Side-chain replacements in a nanobody designed against Arabidopsis GILT

The target is gamma-interferon-responsive lysosomal thiol protein (GILT) from Arabidopsis thaliana.

Target sequence: GKSGKVKLNLYYESLCPGCQEFIVDDLGKIFDYDLYTITDLKLFPFGNAELSDNLTVTCQHGEEECKLNALEACALRTWPDQKSQYSFIRCVESDTKGWESCVKNSGREKAINDCYNGDLSRKLILGYATKTKNLKPPHEYVPWVTLNGKPLDDSVQSTDDLVAQICNAYKGKTTLPKVCNSSASMSKSPERKWKLQVSYANKATNY

Starting nanobody sequence: QVQLQESGGGLVQPGGSLRLSCAASGFTFSDYWMSWVRQAPGKGLEVVSDISEGGSSTYYADSVKGRFTISRDNAKNTLYLQMNSLKPEDTAVYYCAKGYEDYGSWEFDYRGPGTQVTVSS

Structure prediction before any mutation:
Amino acid sequence: GKSGKVKLNLYYESLCPGCQEFIVDDLGKIFDYDLYTITDLKLFPFGNAELSDNLTVTCQHGEEECKLNALEACALRTWPDQKSQYSFIRCVESDTKGWESCVKNSGREKAINDCYNGDLSRKLILGYATKTKNLKPPHEYVPWVTLNGKPLDDSVQSTDDLVAQICNAYKGKTTLPKVCNSSASMSKSPERKWKLQVSYANKATNY
Amino acid sequence: QVQLQESGGGLVQPGGSLRLSCAASGFTFSDYWMSWVRQAPGKGLEVVSDISEGGSSTYYADSVKGRFTISRDNAKNTLYLQMNSLKPEDTAVYYCAKGYEDYGSWEFDYRGPGTQVTVSS
Repeated sequence: GKSGKVKLNLYYESLCPGCQEFIVDDLGKIFDYDLYTITDLKLFPFGNAELSDNLTVTCQHGEEECKLNALEACALRTWPDQKSQYSFIRCVESDTKGWESCVKNSGREKAINDCYNGDLSRKLILGYATKTKNLKPPHEYVPWVTLNGKPLDDSVQSTDDLVAQICNAYKGKTTLPKVCNSSASMSKSPERKWKLQVSYANKATNY
Repeated sequence: QVQLQESGGGLVQPGGSLRLSCAASGFTFSDYWMSWVRQAPGKGLEVVSDISEGGSSTYYADSVKGRFTISRDNAKNTLYLQMNSLKPEDTAVYYCAKGYEDYGSWEFDYRGPGTQVTVSS
């Protein structure tokens, strides 16, 4: 990337259980390990939604998913920094039925609600739709993670694997976080392998 | 190398006005959305306003609508924020931020060192 930071992009949808688990349990370790100093995290809420010819969005997990995707798009618009964006989205993804509490406690309730209830949220979602639909190669499921524009290698099956990939991909001059210097890149303790409940994309149709 | 330099901050009484400027270099200024963001003491960053590449689209935080105006001069590589009817809650460090490479998402590629705005009687 331009700053030397590793671009970590997550393409997701708010009610996919695998997306929820990844966001809540795995993605936060980027911040816990201070990897944000070498990582540009970007979140793309749209996932496997479909966009009709008249620009109507249909979400894979129903209308509530469309609403929560839009809410999270508004949060991404409200905060410019990745740490604040993630904190809000993690709150929602930890308990999607409790999303209103996340908004009220955010310190940005009016801004988020105005975006969410107005035309801006729709514009944002159409932008995320464009980014998701333009993926090369097309995503096969969500959560879909790219590192510097490339889908994760099939060998990346844990958060520790992802951390190692980020550390190895970094080409900047900033001092690496301590986790990047661990001689225990292969922990002796049993490592949690991802068993994410992914949601599969429908194959593209020619319309 | 991308550089952003804010100026125009200072001490002003409630109801007063300030105009912030941001000089940009090291990138094609007219290709990017630009933003003003601020950080009040003890608070996180807040997006105050955004402006599109050509200046045709603007967005404002509700707390500043009707009082602040964002503008840009692409010939001078300069971003502006006109701040009128200032209130004590506008007290913050104001940062100019280079816009986003990815369509539909927010990201700071770069921001300047900021300029302090203090509103008090």

All structures and outcomes here are computed predictions, not laboratory measurements.

The first trial makes two replacements in the binder's CDR3, D102L and S105W (numbering is sequential along each chain). Under this pair, predicted binding is as poor as before. The nanobody finds no reliable position on the target with or without the added hydrophobic bulk, and the starting sequence remains the working design.

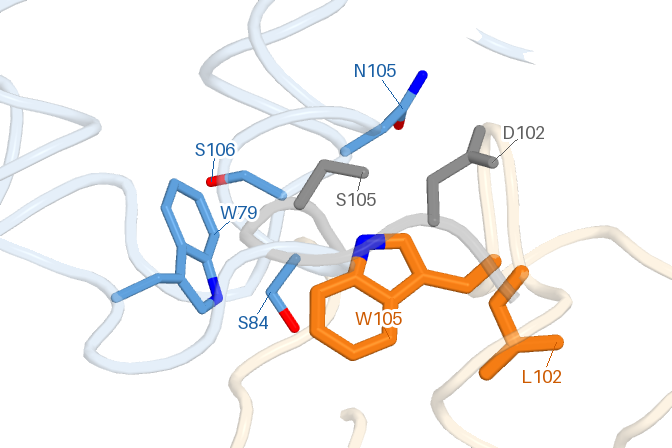
D102L and S105W, with old side chains in gray, new ones in orange, and target Trp79, Ser84, Asn105 and Ser106 in blue. These views use one predicted model apiece and draw its polar contacts as dashes; only those that persist from model to model count as bonds in the text.

Grafting K65R, in the framework, and D102Y onto the working design leaves its predicted grip equally weak. There is still no dependable interface to interpret, and neither replacement is kept.

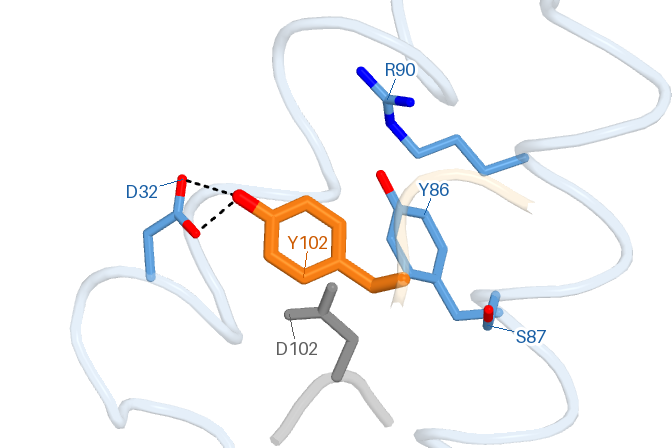
D102Y, with target Asp32, Tyr86, Ser87 and Arg90.

Consider K65R with S105P. Predicted affinity rises greatly, and the nanobody now takes up a defined position. Its Arg65 forms a salt bridge with target Asp114 and lies against target Lys110, despite their shared positive charge. Its Pro105 rests on target Tyr128, and the proline ring may also stiffen CDR3. Arg65 did not help alongside Tyr102, which suggests that the proline matters, but neither replacement is tested alone. Both enter the working design.

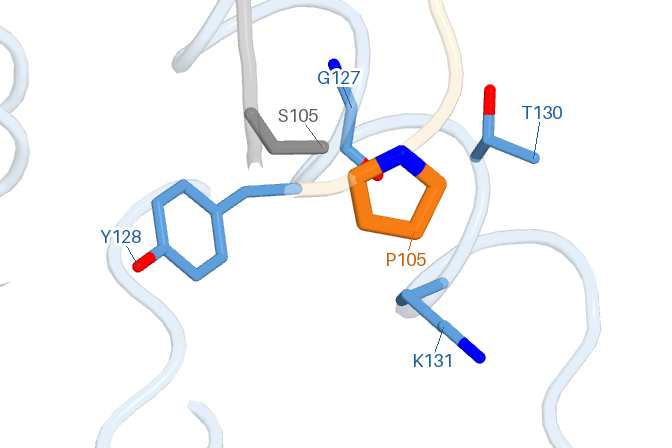
S105P, with target Gly127, Tyr128, Thr130 and Lys131.

Under Y59W, in CDR2, predicted binding is far worse. Binder Tyr59 hydrogen-bonds to the backbone of target Asp119 and Leu120 and sits against that leucine; with tryptophan, the whole placement becomes uncertain. The larger ring, which lacks a hydroxyl, probably cannot reproduce this fit. Tyr59 stays.

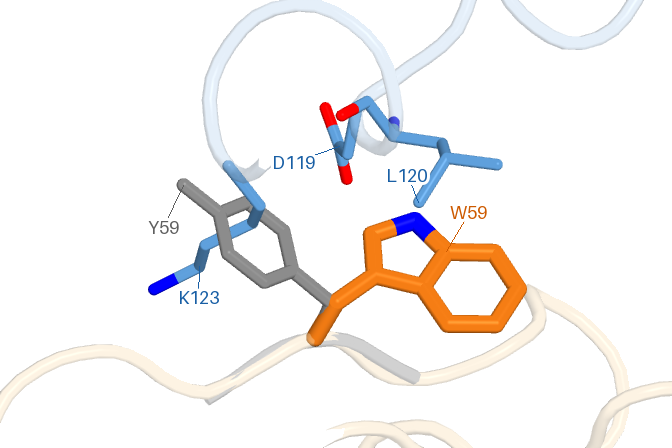
Y59W, with target Asp119, Leu120 and Lys123.

Adding D102Y alone leaves the modelled grip about the same. Binder Asp102 only grazes target Thr130, whereas the tyrosine lies across target Leu126, Gly127 and Thr130. The nanobody shifts and gains other contacts, including one between its Tyr103 and target Arg77. The contacts do not explain why no benefit follows, and the replacement is dropped.

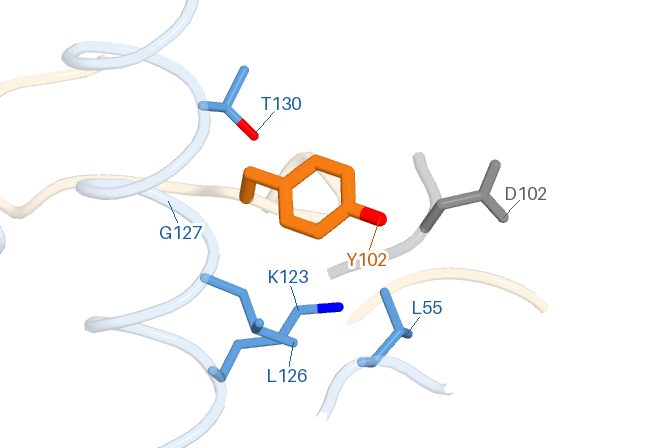
D102Y, with target Lys123, Leu126, Gly127 and Thr130.

Consider G99D, in CDR3. Relative to the working design, predicted affinity is raised. The glycine has no lasting contact with the target, while the aspartate settles against target Lys123. A negative side chain plausibly suits this positive neighbor, and Asp99 is carried forward.

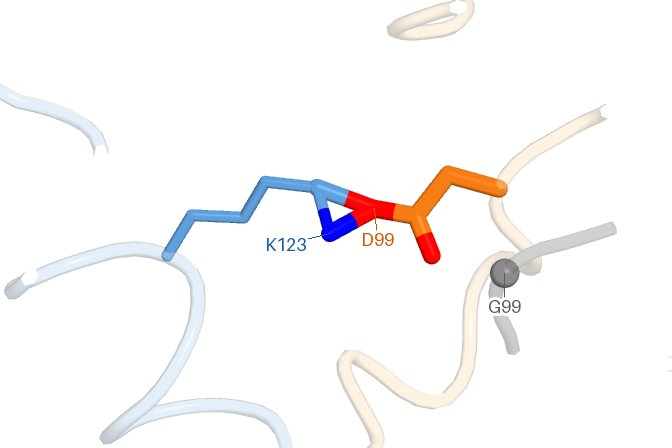
G99D, with target Lys123.

Under W33E and D102N, computed binding is much worse. Binder Trp33, in CDR1, had covered target Asp119, Leu120 and Lys123, and binder Asp102 had leaned on target Thr130; the variant cannot be placed with confidence. Exchanging a broad aromatic surface for a negative charge beside Asp119 is a likely cause, although the two replacements are not separated. Both are discarded.

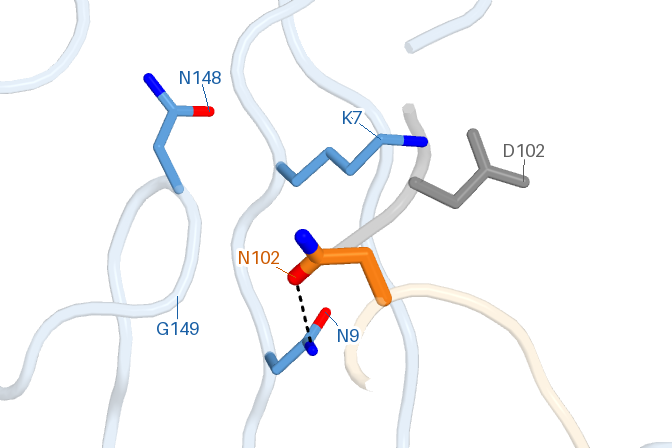
D102N, with target Lys7, Asn9, Asn148 and Gly149.

Grafting Y100E, D102Y and Y103L onto CDR3 leaves the predicted grip essentially unchanged. The nanobody moves, and its Tyr102 lies against target Leu76, Arg77, Leu124 and Tyr128, in place of the aspartate's contact with Thr130. Binder position 100, previously unengaged, bonds through its backbone to target Lys123, while position 103 trades a faint contact with target Gly127 for a firmer one with Lys131. Losses may offset these gains: binder Tyr59 gives up a hydrogen bond to target Asp119, and binder Pro105 leaves target Tyr128. The working design stands.

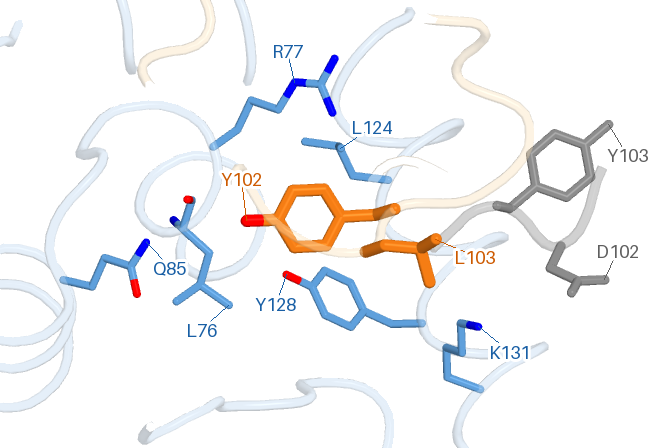
D102Y and Y103L, with target Leu76, Arg77, Leu124, Tyr128 and Lys131.

Consider D31S, in CDR1, with Y100E and Y103L. Expected affinity is about level. Binder position 31 has no stable contact before or after, and Glu100 and Leu103 merely brush the target. A new salt bridge from binder Asp99 to target Arg77 may be balanced by the loss, again, of the Tyr59 hydrogen bond to target Asp119. This set is not adopted.

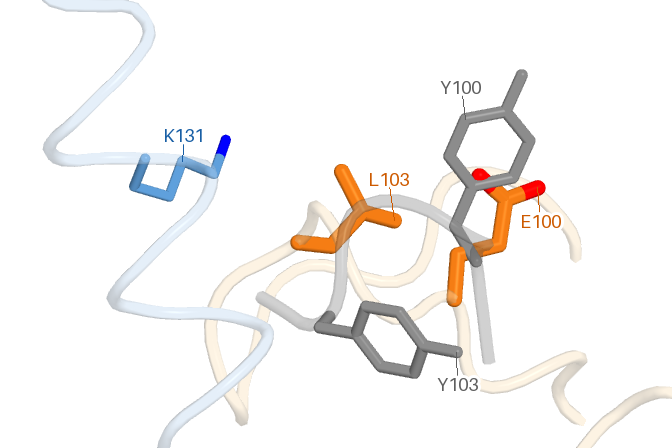
Y100E and Y103L, with target Lys131.

Under D31S and Y103L alone, predicted binding is better. Their own contacts explain little: binder Ser31 has no steady partner, and position 103 exchanges a light touch on target Gly127 for one on Lys131. The benefit may be indirect, since binder Pro105 now meets target Leu76 and the charge of binder Arg65 is no longer close to that of target Lys110. Both replacements join the working design, with neither singled out. The previous variant differs only by Y100E, which therefore appears to cancel the gain.

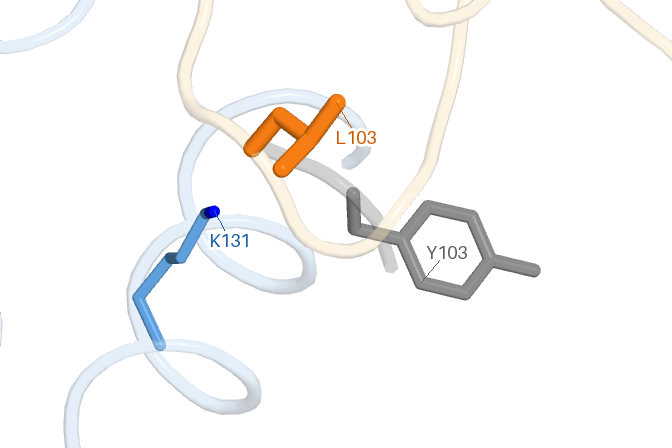
Y103L, with target Lys131.

Introducing D102Q loosens the predicted grip. Binder Asp102 now hydrogen-bonds through its backbone to target Lys131, which the longer, neutral glutamine scarcely reaches. Binder Pro105 also loses its packing against target Leu76 and Arg77, so the aspartate may help set the shape of the loop. It is retained.

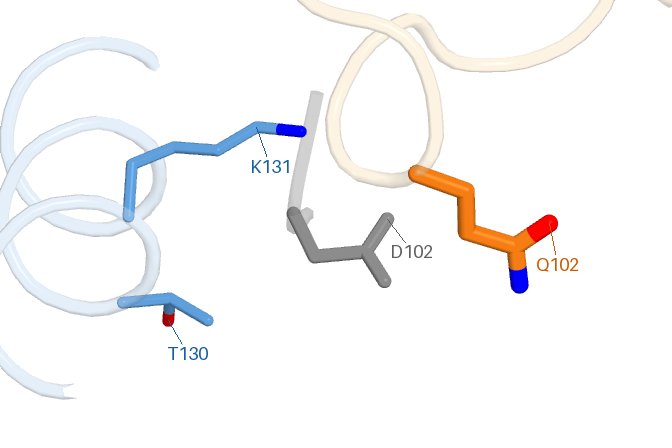
D102Q, with target Thr130 and Lys131.

Consider D102Y on this working design. Predicted affinity is neither clearly raised nor lowered. The backbone bond to target Lys131 gives way to ring contacts with target Phe44, Tyr128 and Lys131, while binder Pro105 parts from target Leu76 and Tyr128. The exchange seems roughly even, and Asp102 stays.

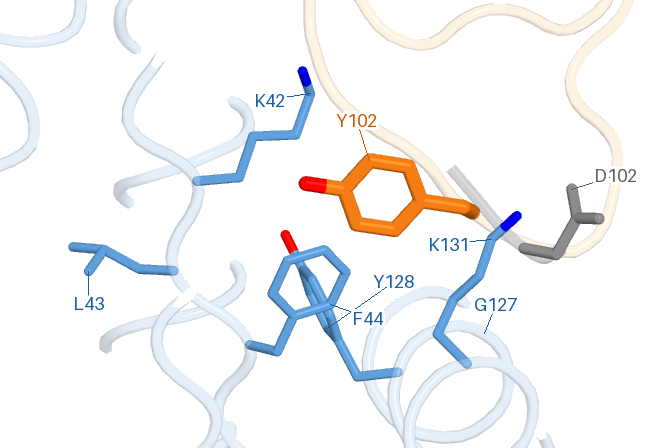
D102Y, with target Lys42, Phe44, Tyr128 and Lys131.

Under Y100E with D102Y, modelled binding is worse. Binder position 100 loses its slight contact with target Lys123, and the nanobody shifts. Its position 102 leaves target Lys131 for Arg77, against which binder Pro105 no longer rests. Since D102Y alone is about neutral, Glu100 again looks unfavorable, perhaps because another acid disturbs an already acidic loop. Neither replacement is kept.

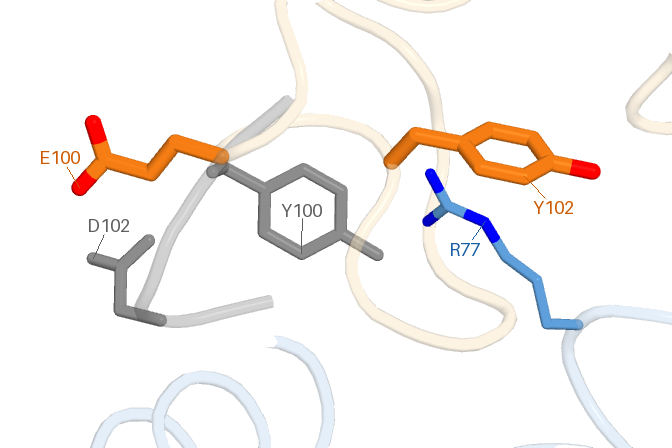
Y100E and D102Y, with target Arg77.

Grafting E101S and D102Y onto the working design slightly loosens its predicted grip. Binder Glu101 had skimmed target Leu126, Gly127 and Thr130, and binder Asp102 had bonded to target Lys131. Neither new residue holds a contact, and binder Pro105 loses packing with target Leu76 and Arg77. Comparison with D102Y alone suggests a small role for Glu101 in positioning the loop. The pair is set aside.

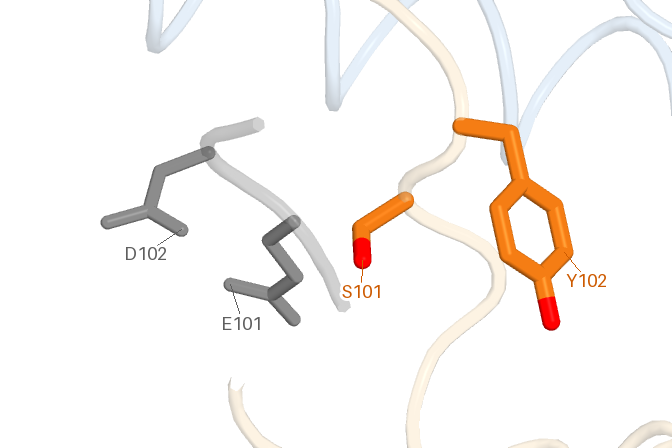
E101S and D102Y, with no target residue near enough to be drawn.

The best design overall carries D31S, K65R, G99D, Y103L and S105P. It is predicted to bind far better than the starting nanobody, with moderate confidence in its interface.

Final sequence: QVQLQESGGGLVQPGGSLRLSCAASGFTFSSYWMSWVRQAPGKGLEVVSDISEGGSSTYYADSVRGRFTISRDNAKNTLYLQMNSLKPEDTAVYYCAKDYEDLGPWEFDYRGPGTQVTVSS

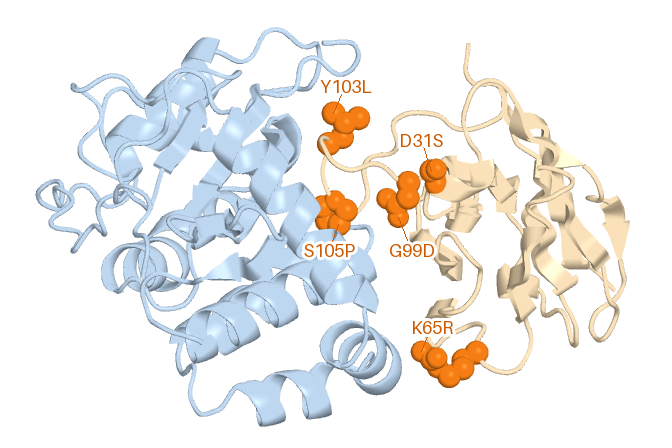
The final complex, with the target in pale blue, the binder in pale orange and the side chains that differ from the start as orange spheres.

The predictions favor a binder that keeps the aromatic Trp33 and Tyr59 against target Asp119 and Leu120, with the tyrosine supplying hydrogen bonds, and sets a compact Pro105 against target Leu76, Arg77 and Tyr128. Around these they favor complementary charges. In the final model, binder Asp50 and Asp99 pair with target Arg77, Asp99 also with target Lys123, binder Glu107 with target Lys42, and binder Arg65 with target Asp114.

Elsewhere on the binder, they favor Ser31 and Leu103 taken together, and aspartate at 102, where tyrosine is tolerated without gain. They weigh against tryptophan at 59, glutamate at 100, glutamine at 102, W33E with D102N and, mildly, E101S with D102Y. Extra CDR3 contacts bring no predicted advantage when they come at the expense of those made by Tyr59 or Pro105.